Researcher: The target is the PTS lactose/cellobiose transporter subunit IIA from Coriobacteriales: MAGQLGDKPLTEQEVTELCYQIISSVGTAKSLYIDSISKAQNYHFDEAQQLVKEGDEAFIKGRNAHLQLLAHNAKGQNIPINLLLIHAEDQLSDTETVRTLADKFIDVYRRLHQMEV

The starting minibinder is: SSEELKKKLKDLLERLTEKAQNGEELTDDDFDEVRRIARKIFAENGMDGEDDEMVKTFDDYLKNVKKQYKKEGSKYLMFYFKMGARYVSLSTQ

Modelled complex:
């Protein structure tokens, strides 16, 4: 088996594609997390948990793209700091915040539901 | 706990960003403190060797950030610190 191929610098197009992958995947995850809160609000907790799981699956693609960008920068490869990259990082942060809040809201609705019975 | 260390890292990076933006020069000790906290976070998540790929990647990233800081000053420092902190968080989920 040949050894692992050497790491090549990311092209500008490849950086752009990773940024779009971050934006698209975390946007999908954020929508699913928000939907999960709506399900929990109506006490549909199994559906809420499924939506969180689907959101987490979508988020993995954005996480992996972010890890690739940083790994290439760590090797001294140029990654242009432009508005697209900044936007992608901001969307990642926004989605992480929404994920945290989704857990908290689901917990609150579980407690409210238990109090009503 | 790992979450307390992640908050400490974020707070440190914010303070260092403010220090640089106020015209104070970041020192090698400032960057070493960032590395030490990140190493503790990695260690609490089972990544405690210098040979761990993710730990080495962060160390090299931080070296590159310091190099760019000495070359360009604080122009992109906030972005580099935020990206680095996110890497540590995402690598240790």
């Amino acid at each position: 088996m040949a050894g692992q191929l050497g790491d090549k610098p990311l092209t500008e197009q490849e950086v752009t594609e990773l940024c779009y992958q971050i934006i698209s995947s975390v946007g999908t995850a954020k929508s699913l997390y928000i939907d999960s809160i709506s399900k929990a609000q109506n006490y549909h907790f199994d559906e809420a948990q499924q939506l969180v799981k689907e959101g987490d699956e979508a988020f993995i693609k954005g996480r992996n793209a972010h890890l690739q960008l940083l790994a290439h920068n760590a090797k001294g490869q140029n990654i242009p700091i432009n508005l697209l990259l900044i936007h992608a990082e901001d969307q990642l942060s926004d989605t992480e915040t929404v994920r945290t809040l989704a857990d908290k809201f689901i917990d609150v609705y579980r407690r409210l539901h238990q109090m009503e019975v | 706990s790992s979450e307390e260390l992640k908050k400490k890292l974020k707070d440190l990076l914010e303070r260092l960003t403010e220090k640089a933006q106020n015209g104070e020069e970041l020192t090698d000790d400032d960057f070493d403190e960032v590395r030490r906290i990140a190493r503790k976070i990695f260690a609490e998540n089972g990544m405690d060797g210098e040979d761990d790929e993710m730990v080495k990647t962060f160390d090299d990233y931080l070296k590159n950030v310091k190099k760019q800081y000495k070359k360009e000053g604080s122009k992109y420092l906030m972005f580099y610190f935020k990206m680095g902190a996110r890497y540590v968080s995402l690598s240790t989920q």

Modeller: All structures and outcomes here are computed predictions, untested by experiment.

Researcher: If the binder carries G84S, in helix 4, does its binding get stronger?

Modeller: No, it is predicted to weaken. Gly84 only grazes the target's Leu70, serine finds no steady partner, and the binder's Met83 loses the target's Leu69. Even a small side chain may unsettle the fit here.

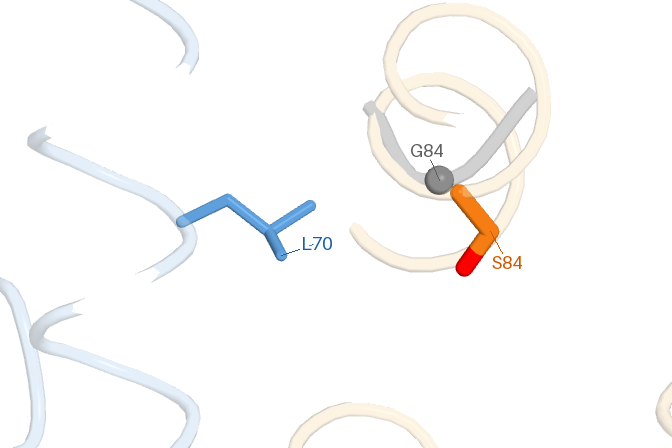
G84S near the target's Leu70, with the old side chain gray, the new one orange and target residues blue. The close-ups each come from a single predicted structure, whose polar contacts are dashed; the text follows the consensus of the predictions, so the two can differ.

Researcher: Do Y61F and N64A, both in helix 3, damage the interface?

Modeller: Yes, predicted binding suffers. Phenylalanine keeps tyrosine's contacts with the target's Leu70, Asn73 and Ala74, but alanine cannot make Asn64's hydrogen bonds to the backbone and side chain of Asn73. That is the likelier cause, though the substitutions are not separated.

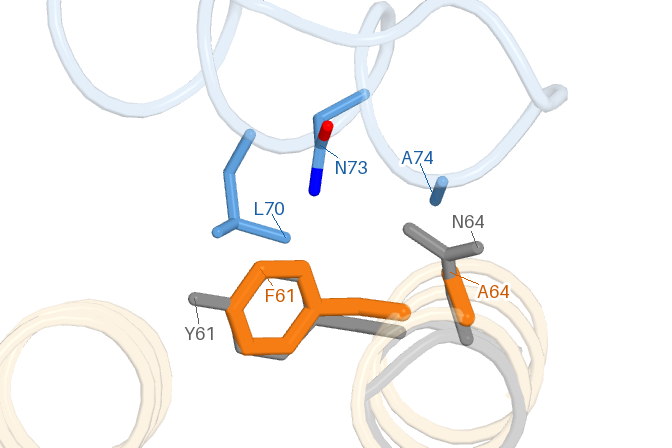
Y61F and N64A with the target's Leu70, Asn73 and Ala74.

Researcher: T57F in helix 3 with R86M in helix 4: keep or toss?

Modeller: Toss; modelled binding worsens greatly. Thr57 touches the target's Ala71, while phenylalanine also reaches Leu67, Leu70 and Ala74. Methionine keeps Arg86's contacts with the target's His66, Leu92 and Ser93 but drops its salt bridges to Glu89 and Glu96. Either the added bulk or the lost charge could be responsible.

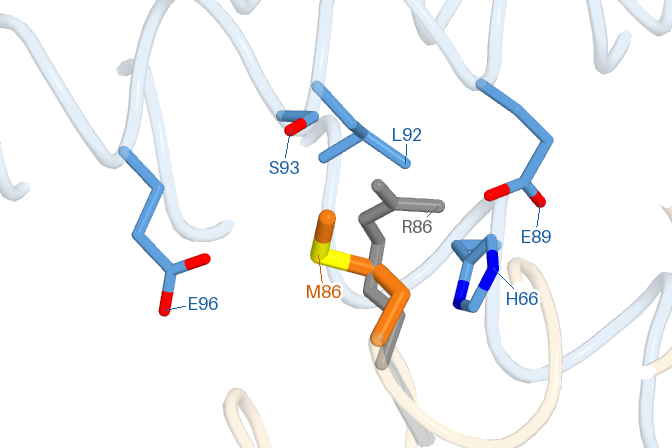
R86M with the target's His66, Glu89, Leu92, Ser93 and Glu96.

Researcher: Is L90V, in helix 4, tolerated without loss of affinity?

Modeller: No, predicted affinity falls. Leu90 lies against the target's Phe59, Arg63 and His66, and its backbone hydrogen-bonds to Arg63. Valine keeps only a nonpolar contact with Arg63, so it seems too short to cover this patch.

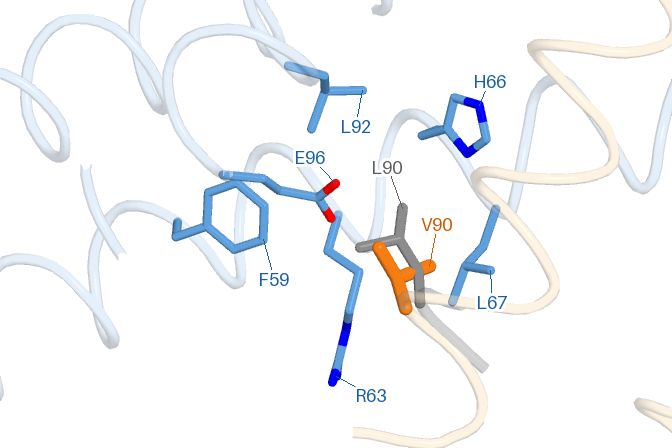
L90V among target residues including Phe59, Arg63 and His66.

Researcher: Does Y87Q, in helix 4, make a better or a worse binder?

Modeller: A better one, by prediction, and it becomes the parent. Like tyrosine, glutamine touches the target's Leu67 and Leu70, but it also meets His66 and hydrogen-bonds to it. A flexible side chain with a polar tip apparently suits this mixed surface, even though the binder's Leu90 loses its backbone bond to the target's Arg63.

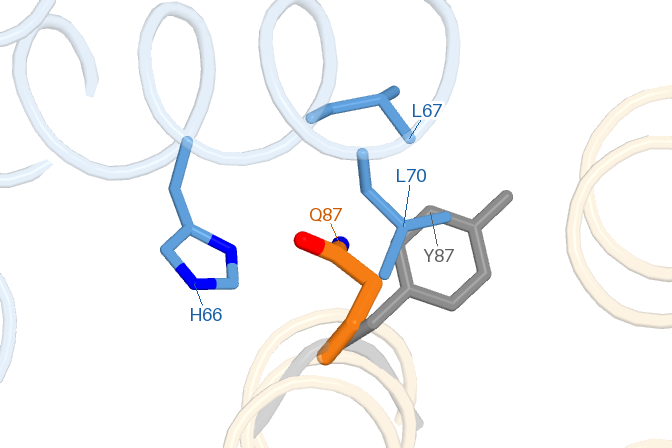
Y87Q with the target's His66, Leu67 and Leu70.

Researcher: Is the target bound less tightly after N64T in helix 3 and F79L in helix 4?

Modeller: Yes, far less tightly in the prediction. Threonine keeps the bond to the backbone of the target's Asn73 but loses those to the Asn73 and Asn78 side chains. Phe79 spans the target's Ile81, Leu85, Ile86 and Glu89, whereas leucine reaches only Ile81. The binder's Met83 also leaves the target's Leu69 and Leu70. Both substitutions may contribute.

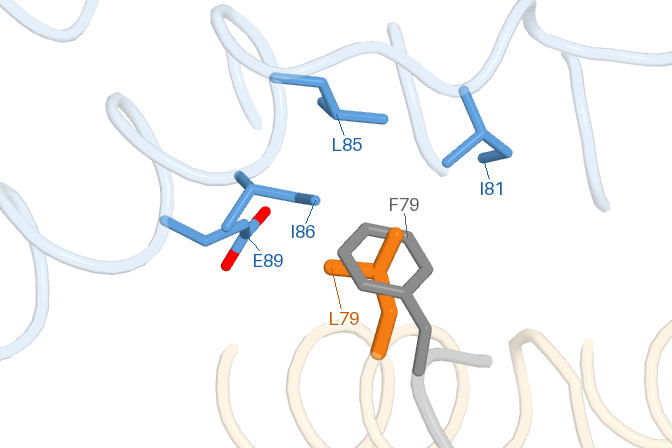
F79L with the target's Ile81, Leu85, Ile86 and Glu89.

Researcher: Would Y80K, in helix 4, strengthen binding?

Modeller: No, it is expected to weaken sharply. Tyrosine and lysine both touch the target's Ile81, so the contacts alone do not explain it. Perhaps a charge is unwelcome beside that hydrophobic side chain.

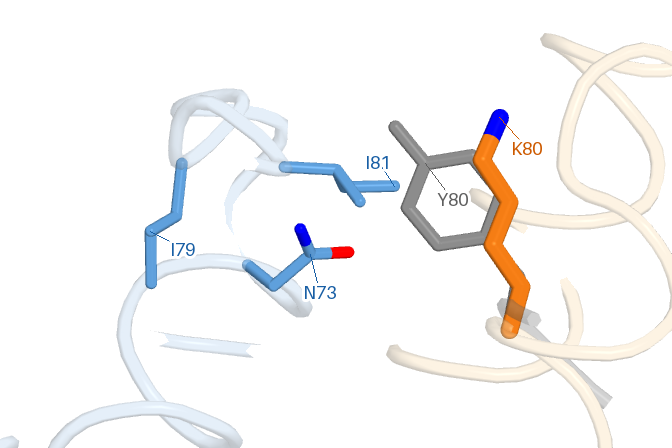
Y80K with the target's Asn73, Ile79 and Ile81.

Researcher: Does Y80A, at the same position, harm the interface?

Modeller: Yes, computed binding suffers, though less than with lysine. Alanine loses the target's Ile81, and a new contact between the binder's Leu90 and the target's Leu92 does not compensate. Together, these rounds suggest that the ring helps and that a positive charge costs more than a gap.

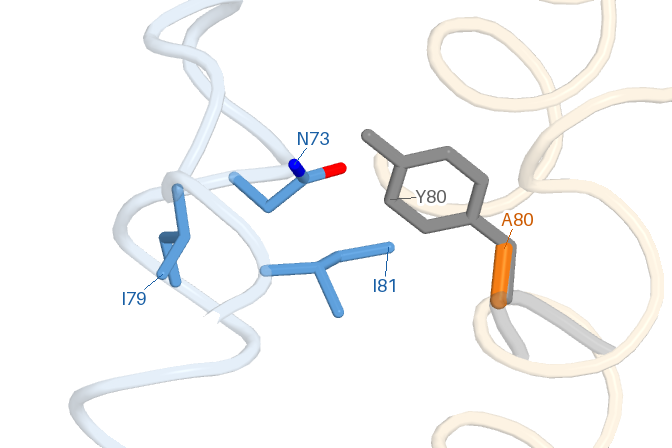
Y80A with the target's Asn73, Ile79 and Ile81.

Researcher: Keep or toss N64H in helix 3 with M83V in helix 4?

Modeller: Toss; predicted binding is far worse, and the binder cannot be placed reliably. In the parent, Asn64 bonds to the target's Asn73 and Asn78, while Met83 touches Leu69, Leu70 and Glu89. Histidine is bulkier and valine shorter than what they replace, but their actual contacts are unknown.

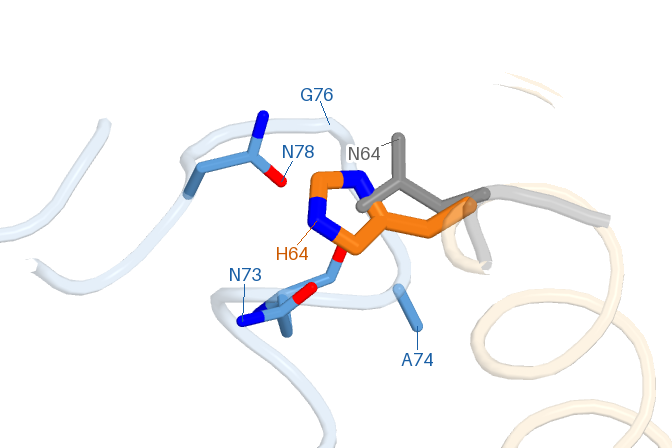
N64H, laid onto the parent's pose, with the target's Asn73, Ala74, Gly76 and Asn78.

Researcher: Are Q68L in helix 3 and S89G in helix 4 tolerated?

Modeller: Yes, with predicted affinity about unchanged, so the parent stays. Leucine still touches the target's Asn78 but lacks Gln68's hydrogen bond to it, and glycine gives up Ser89's faint contact with the target's Glu96. The binder's Asn64 loses its side-chain bond to the target's Asn73, while Leu90 gains the target's Leu92. The lost contacts may be minor, or offset by that gain.

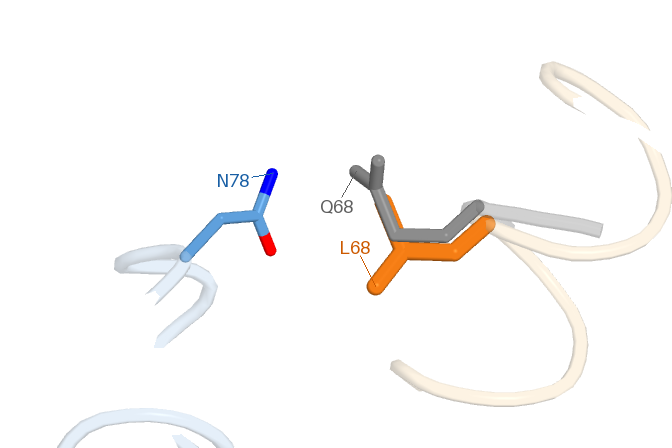
Q68L beside the target's Asn78.

Researcher: Do Q68N in helix 3 and R86I in helix 4 give a better or a worse binder?

Modeller: A better one in the prediction, and both are carried forward. Asn68 merely brushes the target's Asn78, where glutamine formed a hydrogen bond. Ile86 gives up arginine's salt bridges and rests against the target's His66, Glu89 and Leu92. The binder's Lys82 now forms a salt bridge with the target's Asp90, Ser89 bonds to Glu96, and Leu90 reaches Leu92, although Asn64 loses its side-chain bond to Asn73. A compact residue at 86 may let its neighbours settle closer, but neither substitution can take sole credit.

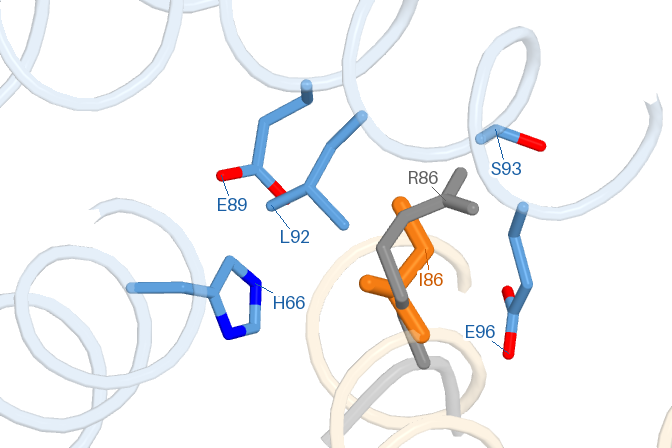
R86I with the target's His66, Glu89, Leu92, Ser93 and Glu96.

Researcher: Does N64S, in helix 3, loosen the hold on the target?

Modeller: Yes, the modelled hold is much looser. Serine keeps the bond to the backbone of the target's Asn73, but its other contact shifts from Asn73 to Ala74, and the binder's Asp60 loses Ala74. These modest changes hardly explain so large a drop; asparagine's particular shape may help seat the helix.

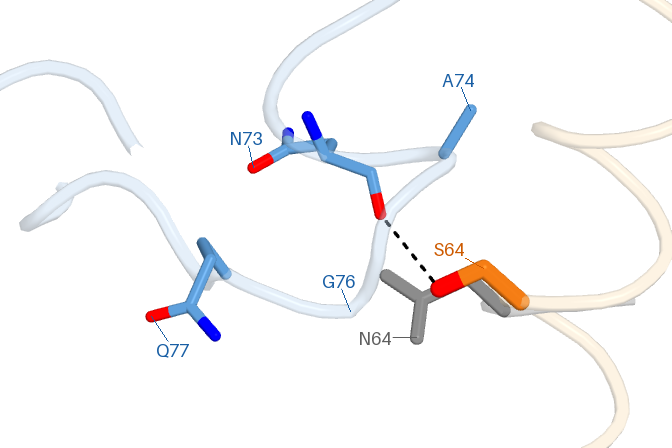
N64S with the target's Asn73, Ala74, Gly76 and Gln77.

Researcher: With Y76V, in the loop before helix 4, and L90N, does binding get stronger?

Modeller: No, it is predicted to weaken greatly. Val76 touches the target's Ile81 as tyrosine does, but the binder's Tyr80 loses that contact. Asn90 keeps the target's Phe59 and Arg63, adding a backbone bond to Arg63, yet loses His66 and Leu92. The binder's Ser89 also loses its bond to the target's Glu96, while Gln87 gains one to the Leu67 backbone. Reduced hydrophobic coverage at either site could outweigh the new bonds.

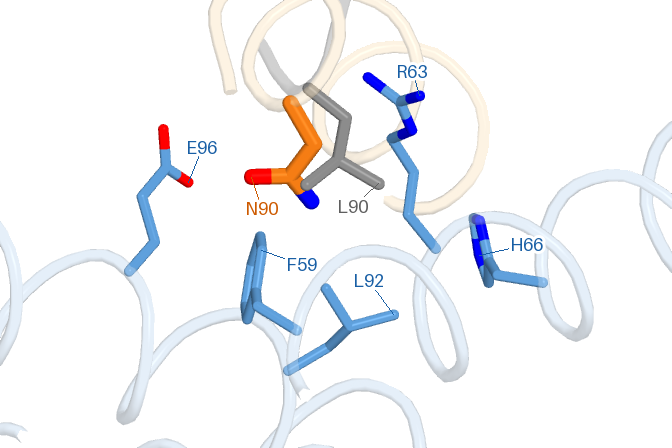
L90N with the target's Phe59, Arg63, His66, Leu92 and Glu96.

Researcher: Does T57R in helix 3, together with F79L, damage the interface?

Modeller: Yes, predicted binding suffers badly, and no dependable binding arrangement emerges. A long, charged arginine replaces the small threonine beside the target's Ala71, and the ring covering the target's Ile81, Leu85 and Ile86 is removed. Both rounds with F79L fare very poorly, which casts suspicion on it without isolating it.

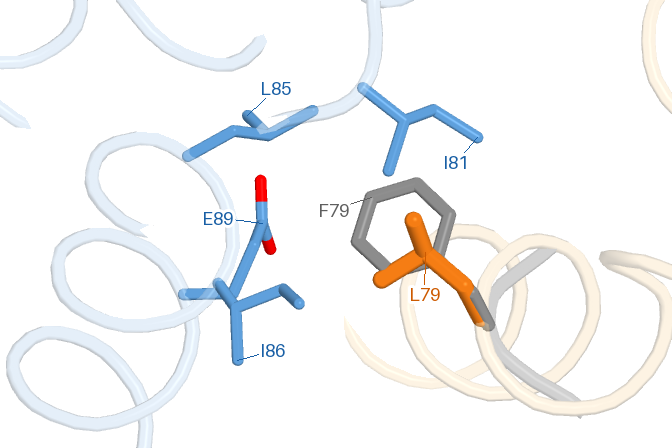
F79L with the target's Ile81, Leu85, Ile86 and Glu89.

Researcher: Y61W in helix 3 with Q87S in helix 4: keep or toss?

Modeller: Toss; computed binding worsens. Tryptophan retains the target's Leu70, Asn73 and Ala74 and adds a hydrogen bond to Asn73. Serine still bonds to the target's His66 and touches Leu70, but no longer lies snugly against His66. Other contacts appear elsewhere, so the decline has no clear explanation, though glutamine's length may matter.

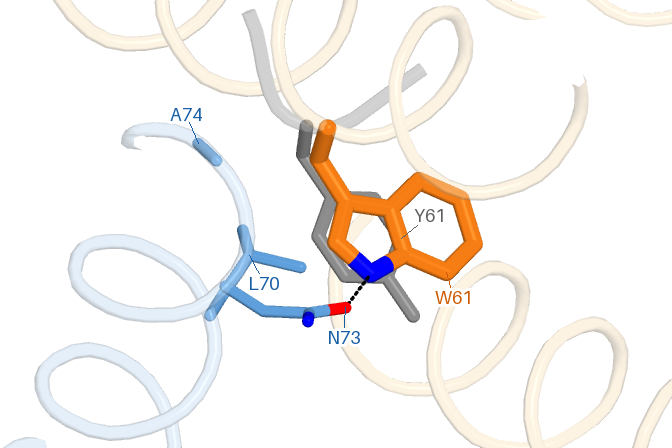
Y61W with the target's Leu70, Asn73 and Ala74.

Researcher: Are M47L, in a binder loop, and L90V tolerated?

Modeller: No, predicted affinity drops steeply, and the binder's position becomes uncertain. Met47 has no steady target contact in the parent, whereas Leu90 covers the target's Phe59, Arg63, His66 and Leu92. Valine is the natural suspect, since it also hurts alone, but M47L could add an indirect cost.

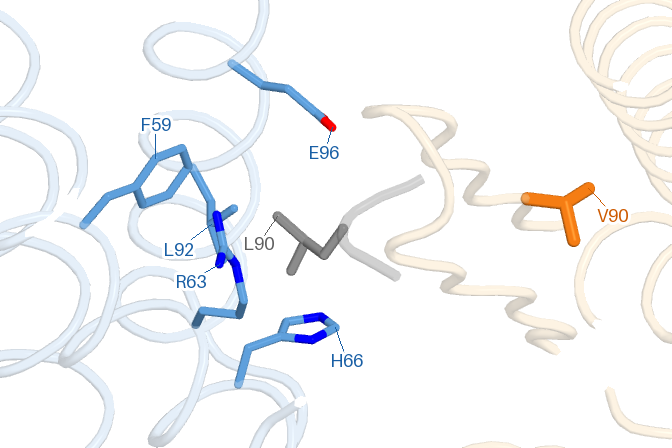
L90V, laid onto the parent's pose, with the target's Phe59, Arg63, His66, Leu92 and Glu96.

Researcher: Which design comes out best overall?

Modeller: The one carrying Y87Q, Q68N and R86I, which is predicted to bind far better than the start, with a confidently modelled interface: SSEELKKKLKDLLERLTEKAQNGEELTDDDFDEVRRIARKIFAENGMDGEDDEMVKTFDDYLKNVKKNYKKEGSKYLMFYFKMGAIQVSLSTQ

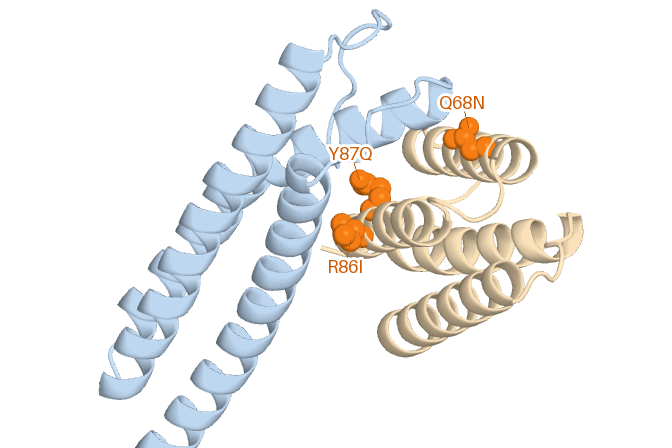
The final complex, with the target pale blue, the binder pale orange and the side chains that differ from the start as orange spheres.

Researcher: What does this target want from a binder?

Modeller: The predictions favor broad hydrophobic coverage from helix 4, with well-placed polar partners. The binder's Phe79 and Tyr80 provide rings around the target's Ile81, Met83 reaches the target's Leu69 and Leu70, and Leu90 fills the patch by the target's Phe59 and Leu92. Glutamine suits position 87, bonding to the target's His66 while touching Leu70. The best design also pairs a compact Ile86 with Lys82 and Ser89, which engage the target's Asp90 and Glu96.

On helix 3, the predictions favor keeping Asn64 against the target's Asn73. The small Thr57 and aromatic Tyr61 also seem worth retaining, although they change only alongside other positions.

The predictions argue against serine at binder positions 64 or 84, lysine or alanine at 80, and valine at 90. Less certainly, they discourage shrinking 79 or 83, enlarging 57 and making 90 polar. Extra hydrogen bonds alone do not ensure better predicted binding; side chains that fit the surface appear to matter more.